# Side-chain swaps in a nanobody against HslJ

The target is heat shock protein HslJ from Pseudomonadota: MRRSTALSLALATTLACAAGAARSAETISGGEWLVIAQDGVRVSYEASFAIDADGQISGKAPCNRYFGPNQAELPALALTAIASTRMACDRMADEHAYLTALGAMTGAEIRGETLVLTGPDDSSLEFSRDPGSKSLVCDTCGG

The starting nanobody is: EVQLVESGGGVVQPGGSLRLSCVASRIDDDDWVMAWYRQTPGNQRDWLATILADGSTLYADSVKGRFTVSRDNAKNTVYLQMNSLRPEDTALYYCRDQENGYWGQGTLVTVSS

Structure prediction before any mutation:
């Protein structure tokens, strides 16, 4: 979590609100996003997320591939119809946690080079196109 | 490369039934996921139903109870049985390979008296 640059980033993001939704949808769609954090905490599992121009999500959870429609329009999310393959593996608890969290997300936005999905009770999933990035994830930060 | 071909569209009266077929030219593994969508002019494609390789299904609320998706793996075919059709079901219907993102060309369903 970043402390010293919040003032600069906040000003930039507020100035872009008028056209941000359409540009965010185009920036969010296409390509693959790799999970890096849940609720601000780095995850220990691997998963991917993609959403295409037709609003279809897909990816690899820890064990299974998953697919479904976004039943809202970006940047809003409604991911209540996720289907997955049924392969068992030793990461099923992580998979259940990931897909449950994903299905509860209601919004998406780009923060720097990170995709952040947000949901109820300040829940979040953070993704990067380059999983080695540390731009929004803090290993030891308090908040 | 996968080709998807929908068929079975046509004109039907309200309350009627119609069965659509989607034939895939090739399926590379036995863990494929197929879905049905429909589109009216000027609108995004609406998801209707999904079927997994094991036969598990999901439905949009708007069609649950009226539409049934099924599959015949030996024929690489997915079906959409549409019952109790309404004028608002008039649309171009597509199947989609959910894993690879390929669409068929669509088959037109018209529900009119």
């Amino acid at each position: 979590m970043r402390r010293s640059t919040a003032l600069s980033l906040a000003l930039a993001t507020t100035l872009a609100c008028a056209a941000g939704a359409a540009r965010s949808a185009e920036t969010i769609s296409g390509g693959e996003w790799l999970v890096i954090a849940q609720d601000g905490v780095r995850v220990s599992y691997e998963a991917s997320f993609a959403i295409d121009a037709d609003g279809q999500i897909s990816g690899k959870a820890p064990c299974n591939r998953y697919f479904g429609p976004n039943q809202a329009e970006l940047p809003a999310l409604a991911l209540t119809a996720i289907a997955s393959t049924r392969m068992a593996c030793d990461r099923m608890a992580d998979e259940h946690a990931y897909l449950t969290a994903l299905g509860a997300m209601t919004g998406a936005e780009i923060r720097g080079e990170t995709l952040v999905l947000t949901g109820p009770d300040d829940s979040s999933l953070e993704f990067s196109r380059d999983p080695g990035s540390k731009s929004l994830v803090c290993d030891t930060c308090g908040g | 490369e996968v080709q998807l071909v929908e068929s079975g569209g046509g004109v039907v009266q309200p309350g009627g039934s119609l069965r659509l077929s989607c034939v895939a030219s090739r399926i590379d593994d036995d863990d494929w996921v197929m879905a049905w969508y429909r589109q009216t002019p000027g609108n995004q494609r609406d998801w209707l139903a999904t079927i997994l390789a094991d036969g598990s299904t999901l439905y949009a609320d708007s069609v649950k109870g009226r539409f049934t998706v099924s599959r015949d793996n030996a024929k690489n075919t997915v079906y959409l049985q549409m019952n109790s059709l309404r004028p608002e079901d008039t649309a171009l219907y597509y199947c989609r390979d959910q894993e690879n993102g390929y669409w068929g060309q669509g088959t037109l369903v018209t529900v009119s008296s």

The site on HslJ combines strand residues (Gln56, Arg65, Phe67, Gly68, Pro69) with loops carrying Gln71 and the stretch from Ala81 to Arg86. At the outset, the nanobody's Val33, Gln98 and Glu99 gather around target Phe67, while its Trp47, Leu52 and Leu58 cover target Pro69, Ala81 and Ala83. Salt bridges link binder Arg45, Asp54 and Arg96 to target Asp54, Arg86 and Asp52, respectively.

Numbering runs sequentially along each chain and follows no antibody scheme. All structures here are computed, so every effect on binding is a prediction rather than a measurement.

## L58F/E99V

Once L58F/E99V is in the sequence, affinity is predicted to be lower. In the starting design, Leu58 of CDR2 rests on target Ala81 and Ala83, and Glu99 of CDR3 lies against target Arg65 and Phe67. The mutant cannot be placed reliably on HslJ, so neither swap can be singled out. The starting design remains the current lead.

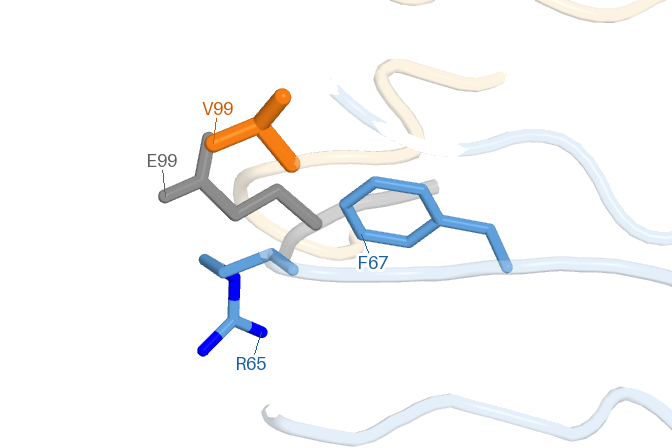
E99V beside target Arg65 and Phe67, with the old side chain in gray, the new one in orange and target residues in blue. Throughout, dashed lines are the polar contacts of just the one model drawn; some don't hold up in repeat predictions, and the text doesn't count them.

## E99I

Our model suggests that E99I enhances recognition of the target. Isoleucine keeps the contact with target Phe67, and its backbone now hydrogen-bonds to target Arg65. The glutamate made no salt bridge to that arginine, so its charge was probably contributing little, and a hydrocarbon is a more natural partner for a phenyl ring. E99I is carried forward.

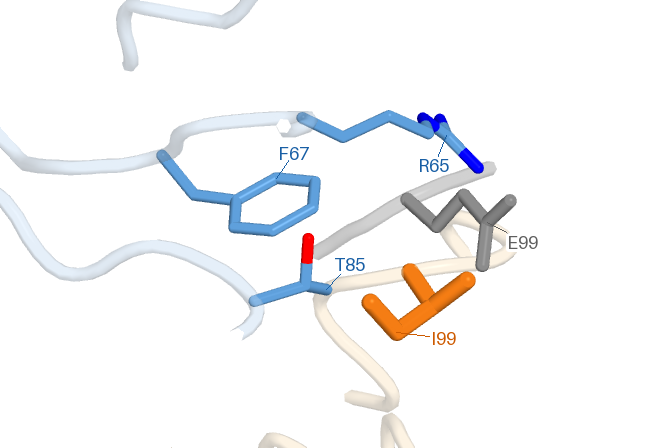
E99I with target Arg65, Phe67 and Thr85.

## L58Y

For the L58Y variant, predicted affinity declines sharply. In the current lead, Leu58 sits against target Ala83, whereas the tyrosine mutant finds no convincing binding mode. A long, rigid ring may be awkward beside this loop, though there is no dependable structure to check that against. Leucine stays.

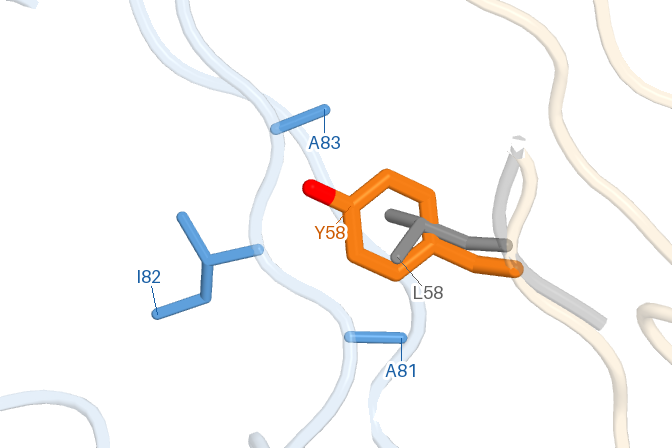
L58Y with target Ala81, Ile82 and Ala83.

## L52Q/Q98W

Our model estimates that L52Q/Q98W greatly boosts binding. In CDR2, Gln52 touches target Ala83 just as the leucine did. In CDR3, Gln98 reached only target Phe67, but the tryptophan spreads across Gln56, Phe67, Gly68, Pro69 and Ala83. Glycine has no side chain, which plausibly leaves room for a broad nonpolar group to lie close to the strand.

Binder Tyr37 and Leu58 give up their packing against target Gln56 and Ala83. This mutant alone cannot apportion the credit between the swaps, and both enter the current lead.

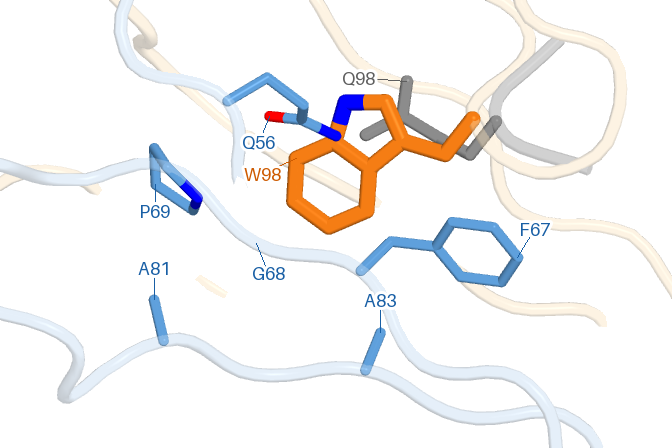
Q98W over target Gln56, Phe67, Gly68, Pro69, Ala81 and Ala83.

## W98Q

With W98Q in the sequence, affinity is expected to be much lower. The footprint of residue 98 shrinks back to target Phe67, and binder Arg96 lets go of target Asp52 and Gln56. Binder Tyr37 returns to Gln56, and binder Gln52 hydrogen-bonds to the target's Ser84 backbone, but these do not compensate. Because only position 98 changes, this reversion shows that the tryptophan matters in its own right. It stays.

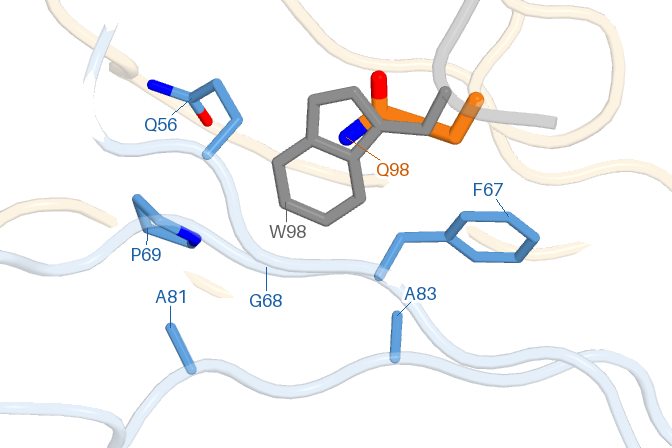
W98Q over target Gln56, Phe67, Gly68, Pro69, Ala81 and Ala83.

## W98S

The model suggests that W98S severely hinders recognition. Serine only grazes target Phe67 and leaves the rest of the tryptophan's patch. Binder Val33 and Tyr37 pick up target Phe67 and Gln56, and Gln52 again finds the Ser84 backbone. A small polar residue apparently buries too little nonpolar surface for its neighbors to make up the difference, and the current lead stands.

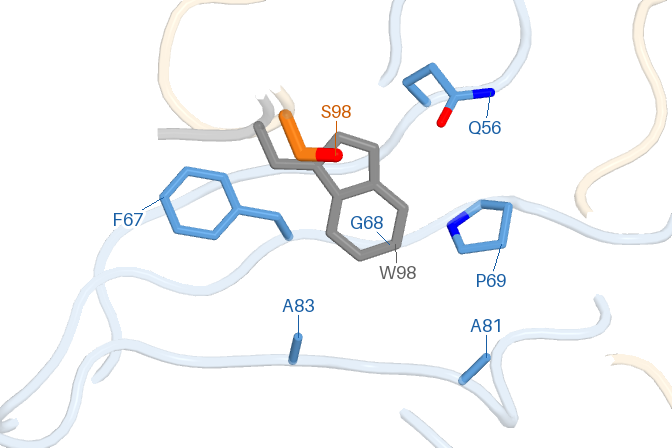
W98S over target Gln56, Phe67, Gly68, Pro69, Ala81 and Ala83.

## D54F

For the D54F variant, computed affinity declines. In the current lead, Asp54 of CDR2 packs against target Arg86. Phenylalanine does the same, and binder Gln52 gains its bond to the Ser84 backbone, so the contacts do not explain the loss. A negative charge near the arginine may help even without a direct salt bridge. Aspartate is retained.

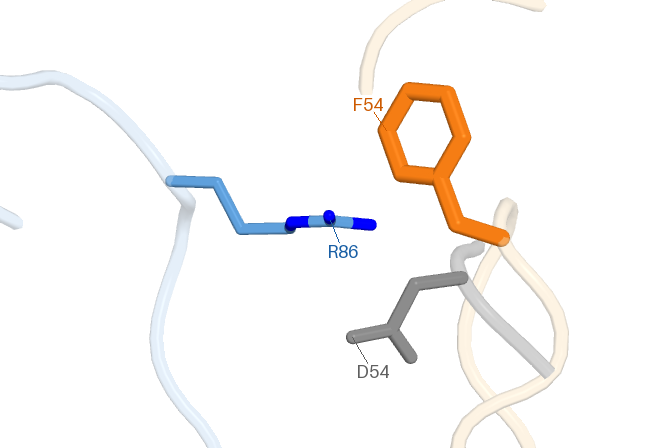
D54F next to target Arg86.

## Q52Y

Our model estimates that Q52Y greatly diminishes binding. Gln52 lies against target Ala83, and with tyrosine in its place no trustworthy complex emerges. Leucine and glutamine both fit here, so the larger ring may crowd the target loop. The swap is dropped.

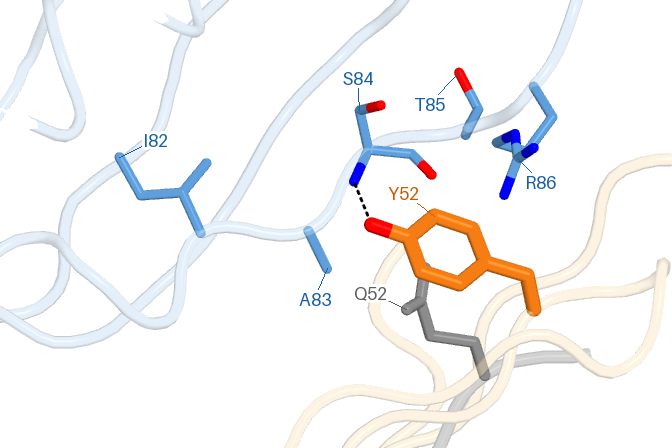
Q52Y along the target loop from Ile82 to Arg86.

## V33Y/W98H

Once V33Y/W98H is introduced, predicted affinity is far lower. In the current lead, Val33 of CDR1 just brushes target Ala83, while Trp98 covers the patch around Phe67. The mutant has no well-defined position on HslJ. Histidine is smaller and more polar than tryptophan, and tyrosine is much bulkier than valine, so either could be responsible. Neither is kept.

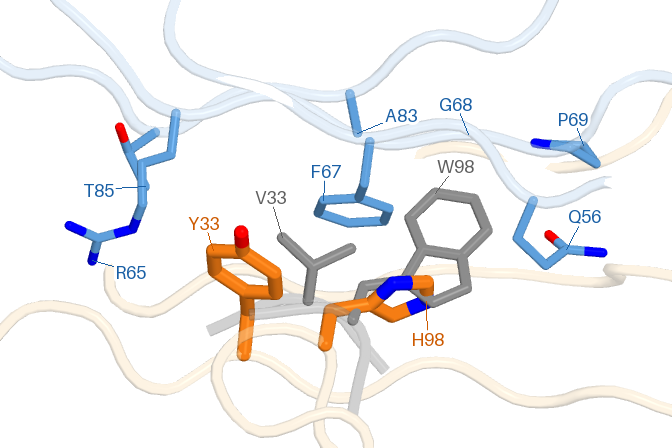
V33Y/W98H with target Gln56, Arg65, Phe67, Gly68, Pro69, Ala83 and Thr85.

## R96T

Our model suggests that R96T hinders recognition. Arg96, at the base of CDR3, forms a salt bridge with target Asp52 and leans on target Gln56. The short, neutral threonine makes no lasting contact with HslJ, although binder Gln52 gains the Ser84 backbone bond. The loss of reach and charge is the likely cost, and arginine stays.

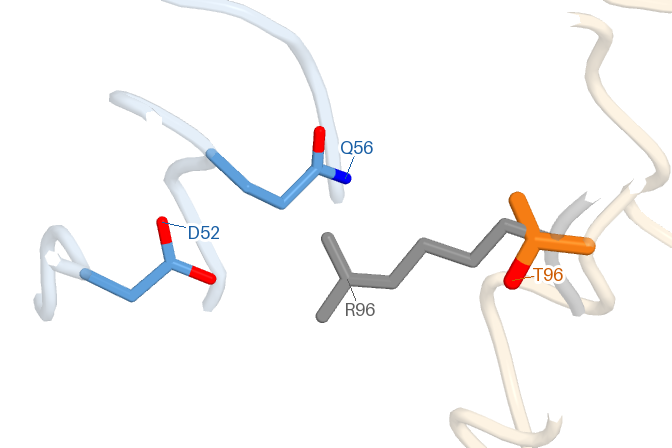
R96T near target Asp52 and Gln56.

## I99P

For the I99P variant, modeled affinity falls steeply. Proline preserves both the backbone hydrogen bond to target Arg65 and the packing on Phe67. The losses lie elsewhere: binder Arg45 parts from target Asp54, and binder Arg96 from target Asp52 and Gln56. Proline restricts the backbone and may strain CDR3, which the local contacts would not reveal. Ile99 remains.

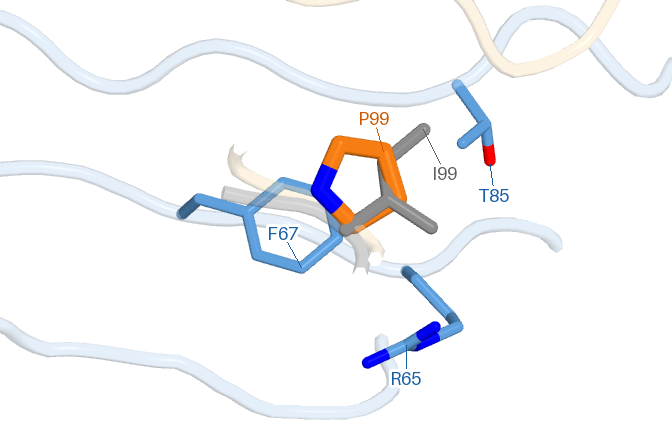
I99P with target Arg65, Phe67 and Thr85.

## Q52N

The model estimates that Q52N strongly diminishes binding. Asparagine keeps the amide but is one methylene shorter, and it only skims target Ala83 and Ser84, where glutamine sat firmly on Ala83. The salt bridge from binder Arg45 to target Asp54 also disappears. Reach seems to matter here, and the current lead keeps glutamine.

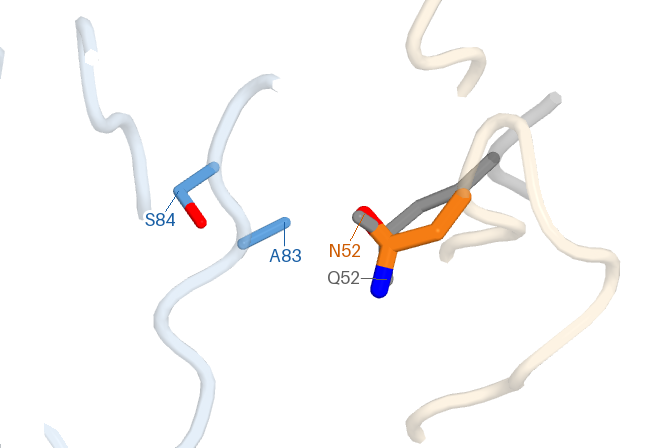
Q52N beside target Ala83 and Ser84.

## V33I

With V33I in place, affinity is predicted to be higher. Valine hardly reached target Ala83, whereas isoleucine packs against Phe67, Ala83 and Ser84. The extra carbon seems to fill a gap between strand and loop. The gain comes even though binder Arg45 and Arg96 lose their salt bridges and Trp98 leaves target Gln56, suggesting that snug packing can outweigh those ion pairs. V33I joins the current lead.

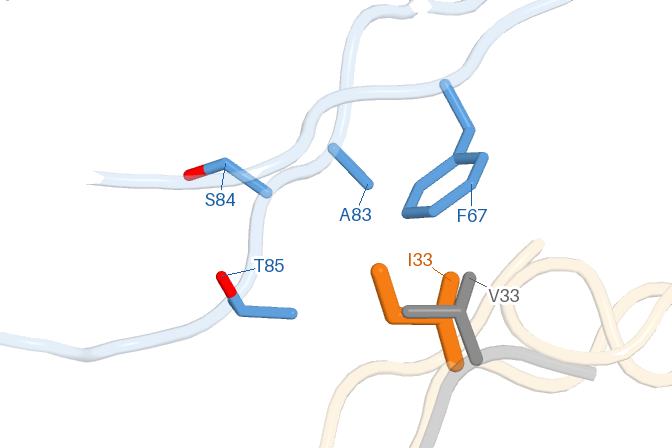
V33I with target Phe67, Ala83, Ser84 and Thr85.

## D30F

Our model suggests that D30F has essentially no effect on recognition. Asp30 of CDR1 hydrogen-bonds through its backbone to target Arg86. Phenylalanine makes only glancing contact with that arginine, while binder Trp98 regains target Gln56. These changes may offset each other, or the side chain at 30 may matter little. The current lead is unchanged.

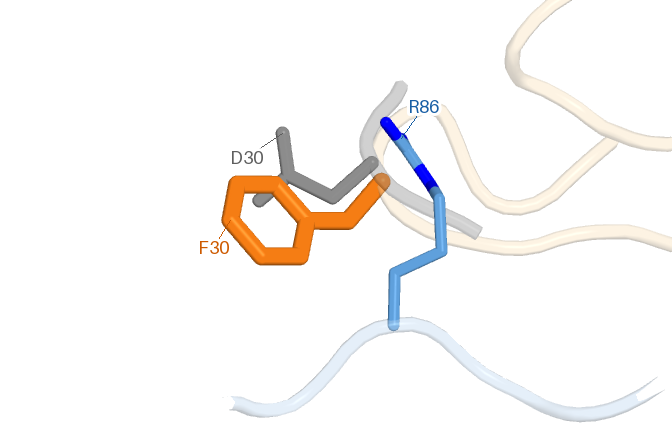
D30F next to target Arg86.

## I33S

For the I33S variant, predicted affinity drops sharply. Ile33 spans target Phe67, Ala83 and Ser84, and the serine mutant cannot be confidently positioned on HslJ. Serine is smaller and more polar than even the original valine, so it probably leaves that space unfilled. Isoleucine stays.

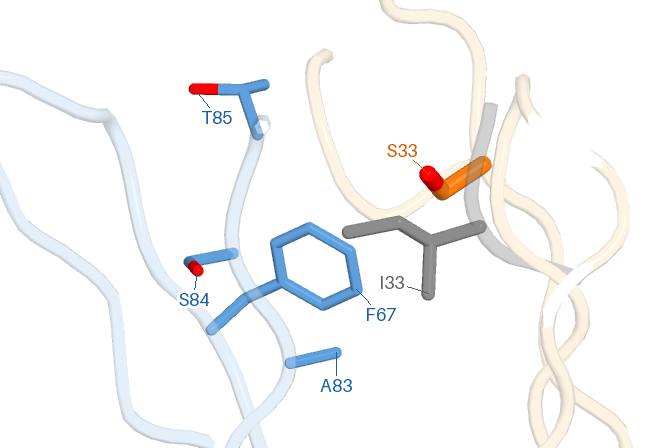
I33S with target Phe67, Ala83, Ser84 and Thr85.

## L58Y/I99P

Our model estimates that L58Y/I99P greatly diminishes binding. This time tyrosine is accommodated, keeping leucine's contact with target Ala81 and adding a hydrogen bond to the target's Ile82 backbone. Pro99 holds on to target Arg65 and Phe67 but loses the isoleucine's contact with Thr85. These modest changes do not account for so large a drop, though each swap also fared badly alone in an earlier lead. Both are discarded.

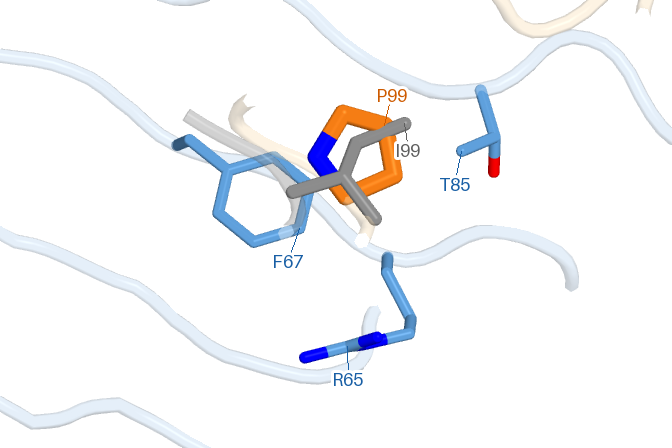
The I99P swap of this mutant, with target Arg65, Phe67 and Thr85.

## W98L

Once W98L is in the sequence, affinity is expected to be about the same. Leucine keeps target Phe67 but gives up Gly68, Pro69 and Ala83, while binder Gln44 picks up target Asp54. Set against glutamine and serine, this suggests that nonpolar bulk on Phe67 counts for more than the indole's full footprint. Ile33, absent from those earlier mutants, may also cushion the change. Tryptophan is retained.

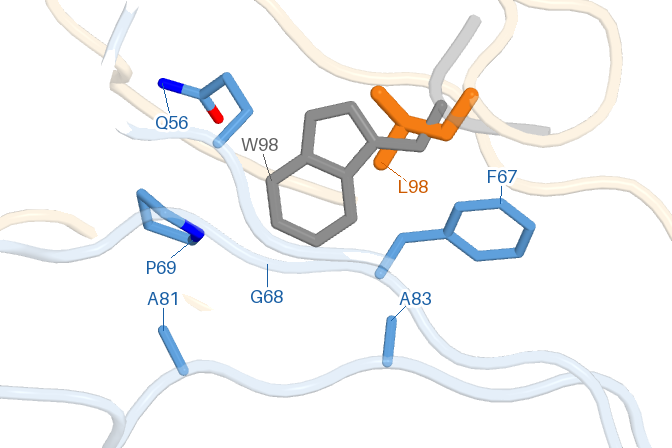
W98L over target Gln56, Phe67, Gly68, Pro69, Ala81 and Ala83.

## What HslJ wants from a binder

The best design overall carries V33I/L52Q/Q98W/E99I. It has a confidently modeled interface and is predicted to bind far better than the starting nanobody.

Its sequence is: EVQLVESGGGVVQPGGSLRLSCVASRIDDDDWIMAWYRQTPGNQRDWLATIQADGSTLYADSVKGRFTVSRDNAKNTVYLQMNSLRPEDTALYYCRDWINGYWGQGTLVTVSS

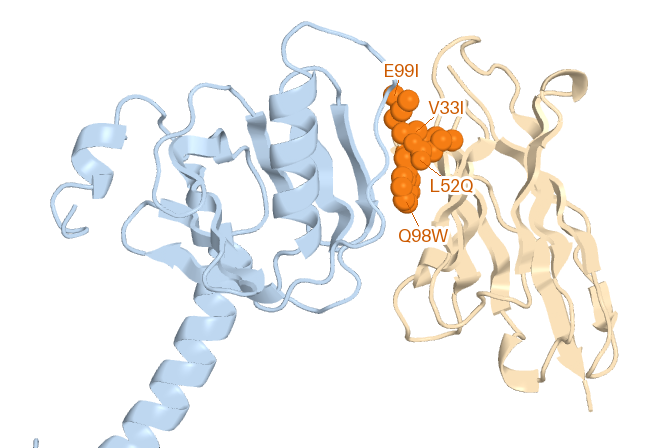
The final complex, with HslJ in pale blue, the nanobody in pale orange and side chains that differ from the start as orange spheres.

Above all, the predictions favor nonpolar packing around target Phe67, supplied by binder positions 33, 98 and 99. Isoleucine suits 33, where it also reaches target Ala83 and Ser84. Position 98 wants a sizable hydrophobic residue, with tryptophan and leucine performing similarly in the final background. Isoleucine at 99 adds packing on target Thr85 and a backbone bond to Arg65.

Around that core, binder Trp47 covers target Pro69, Gln71 and Ala81, and Leu58 rests on Ala81. Binder Gln52 is long enough to pack on target Ala83 and hydrogen-bond to the Ser84 backbone. Target Arg86 is met by binder Asp30, Asp31 and Asp54, with Asp31 making the salt bridge. The predictions favor keeping Asp54 and Arg96, though Arg96's salt bridge is absent from the final model, and they tolerate phenylalanine at 30.

They disfavor serine at 33, serine or glutamine at 98, proline at 99, tyrosine at 52 or 58, and shortening Gln52 to asparagine.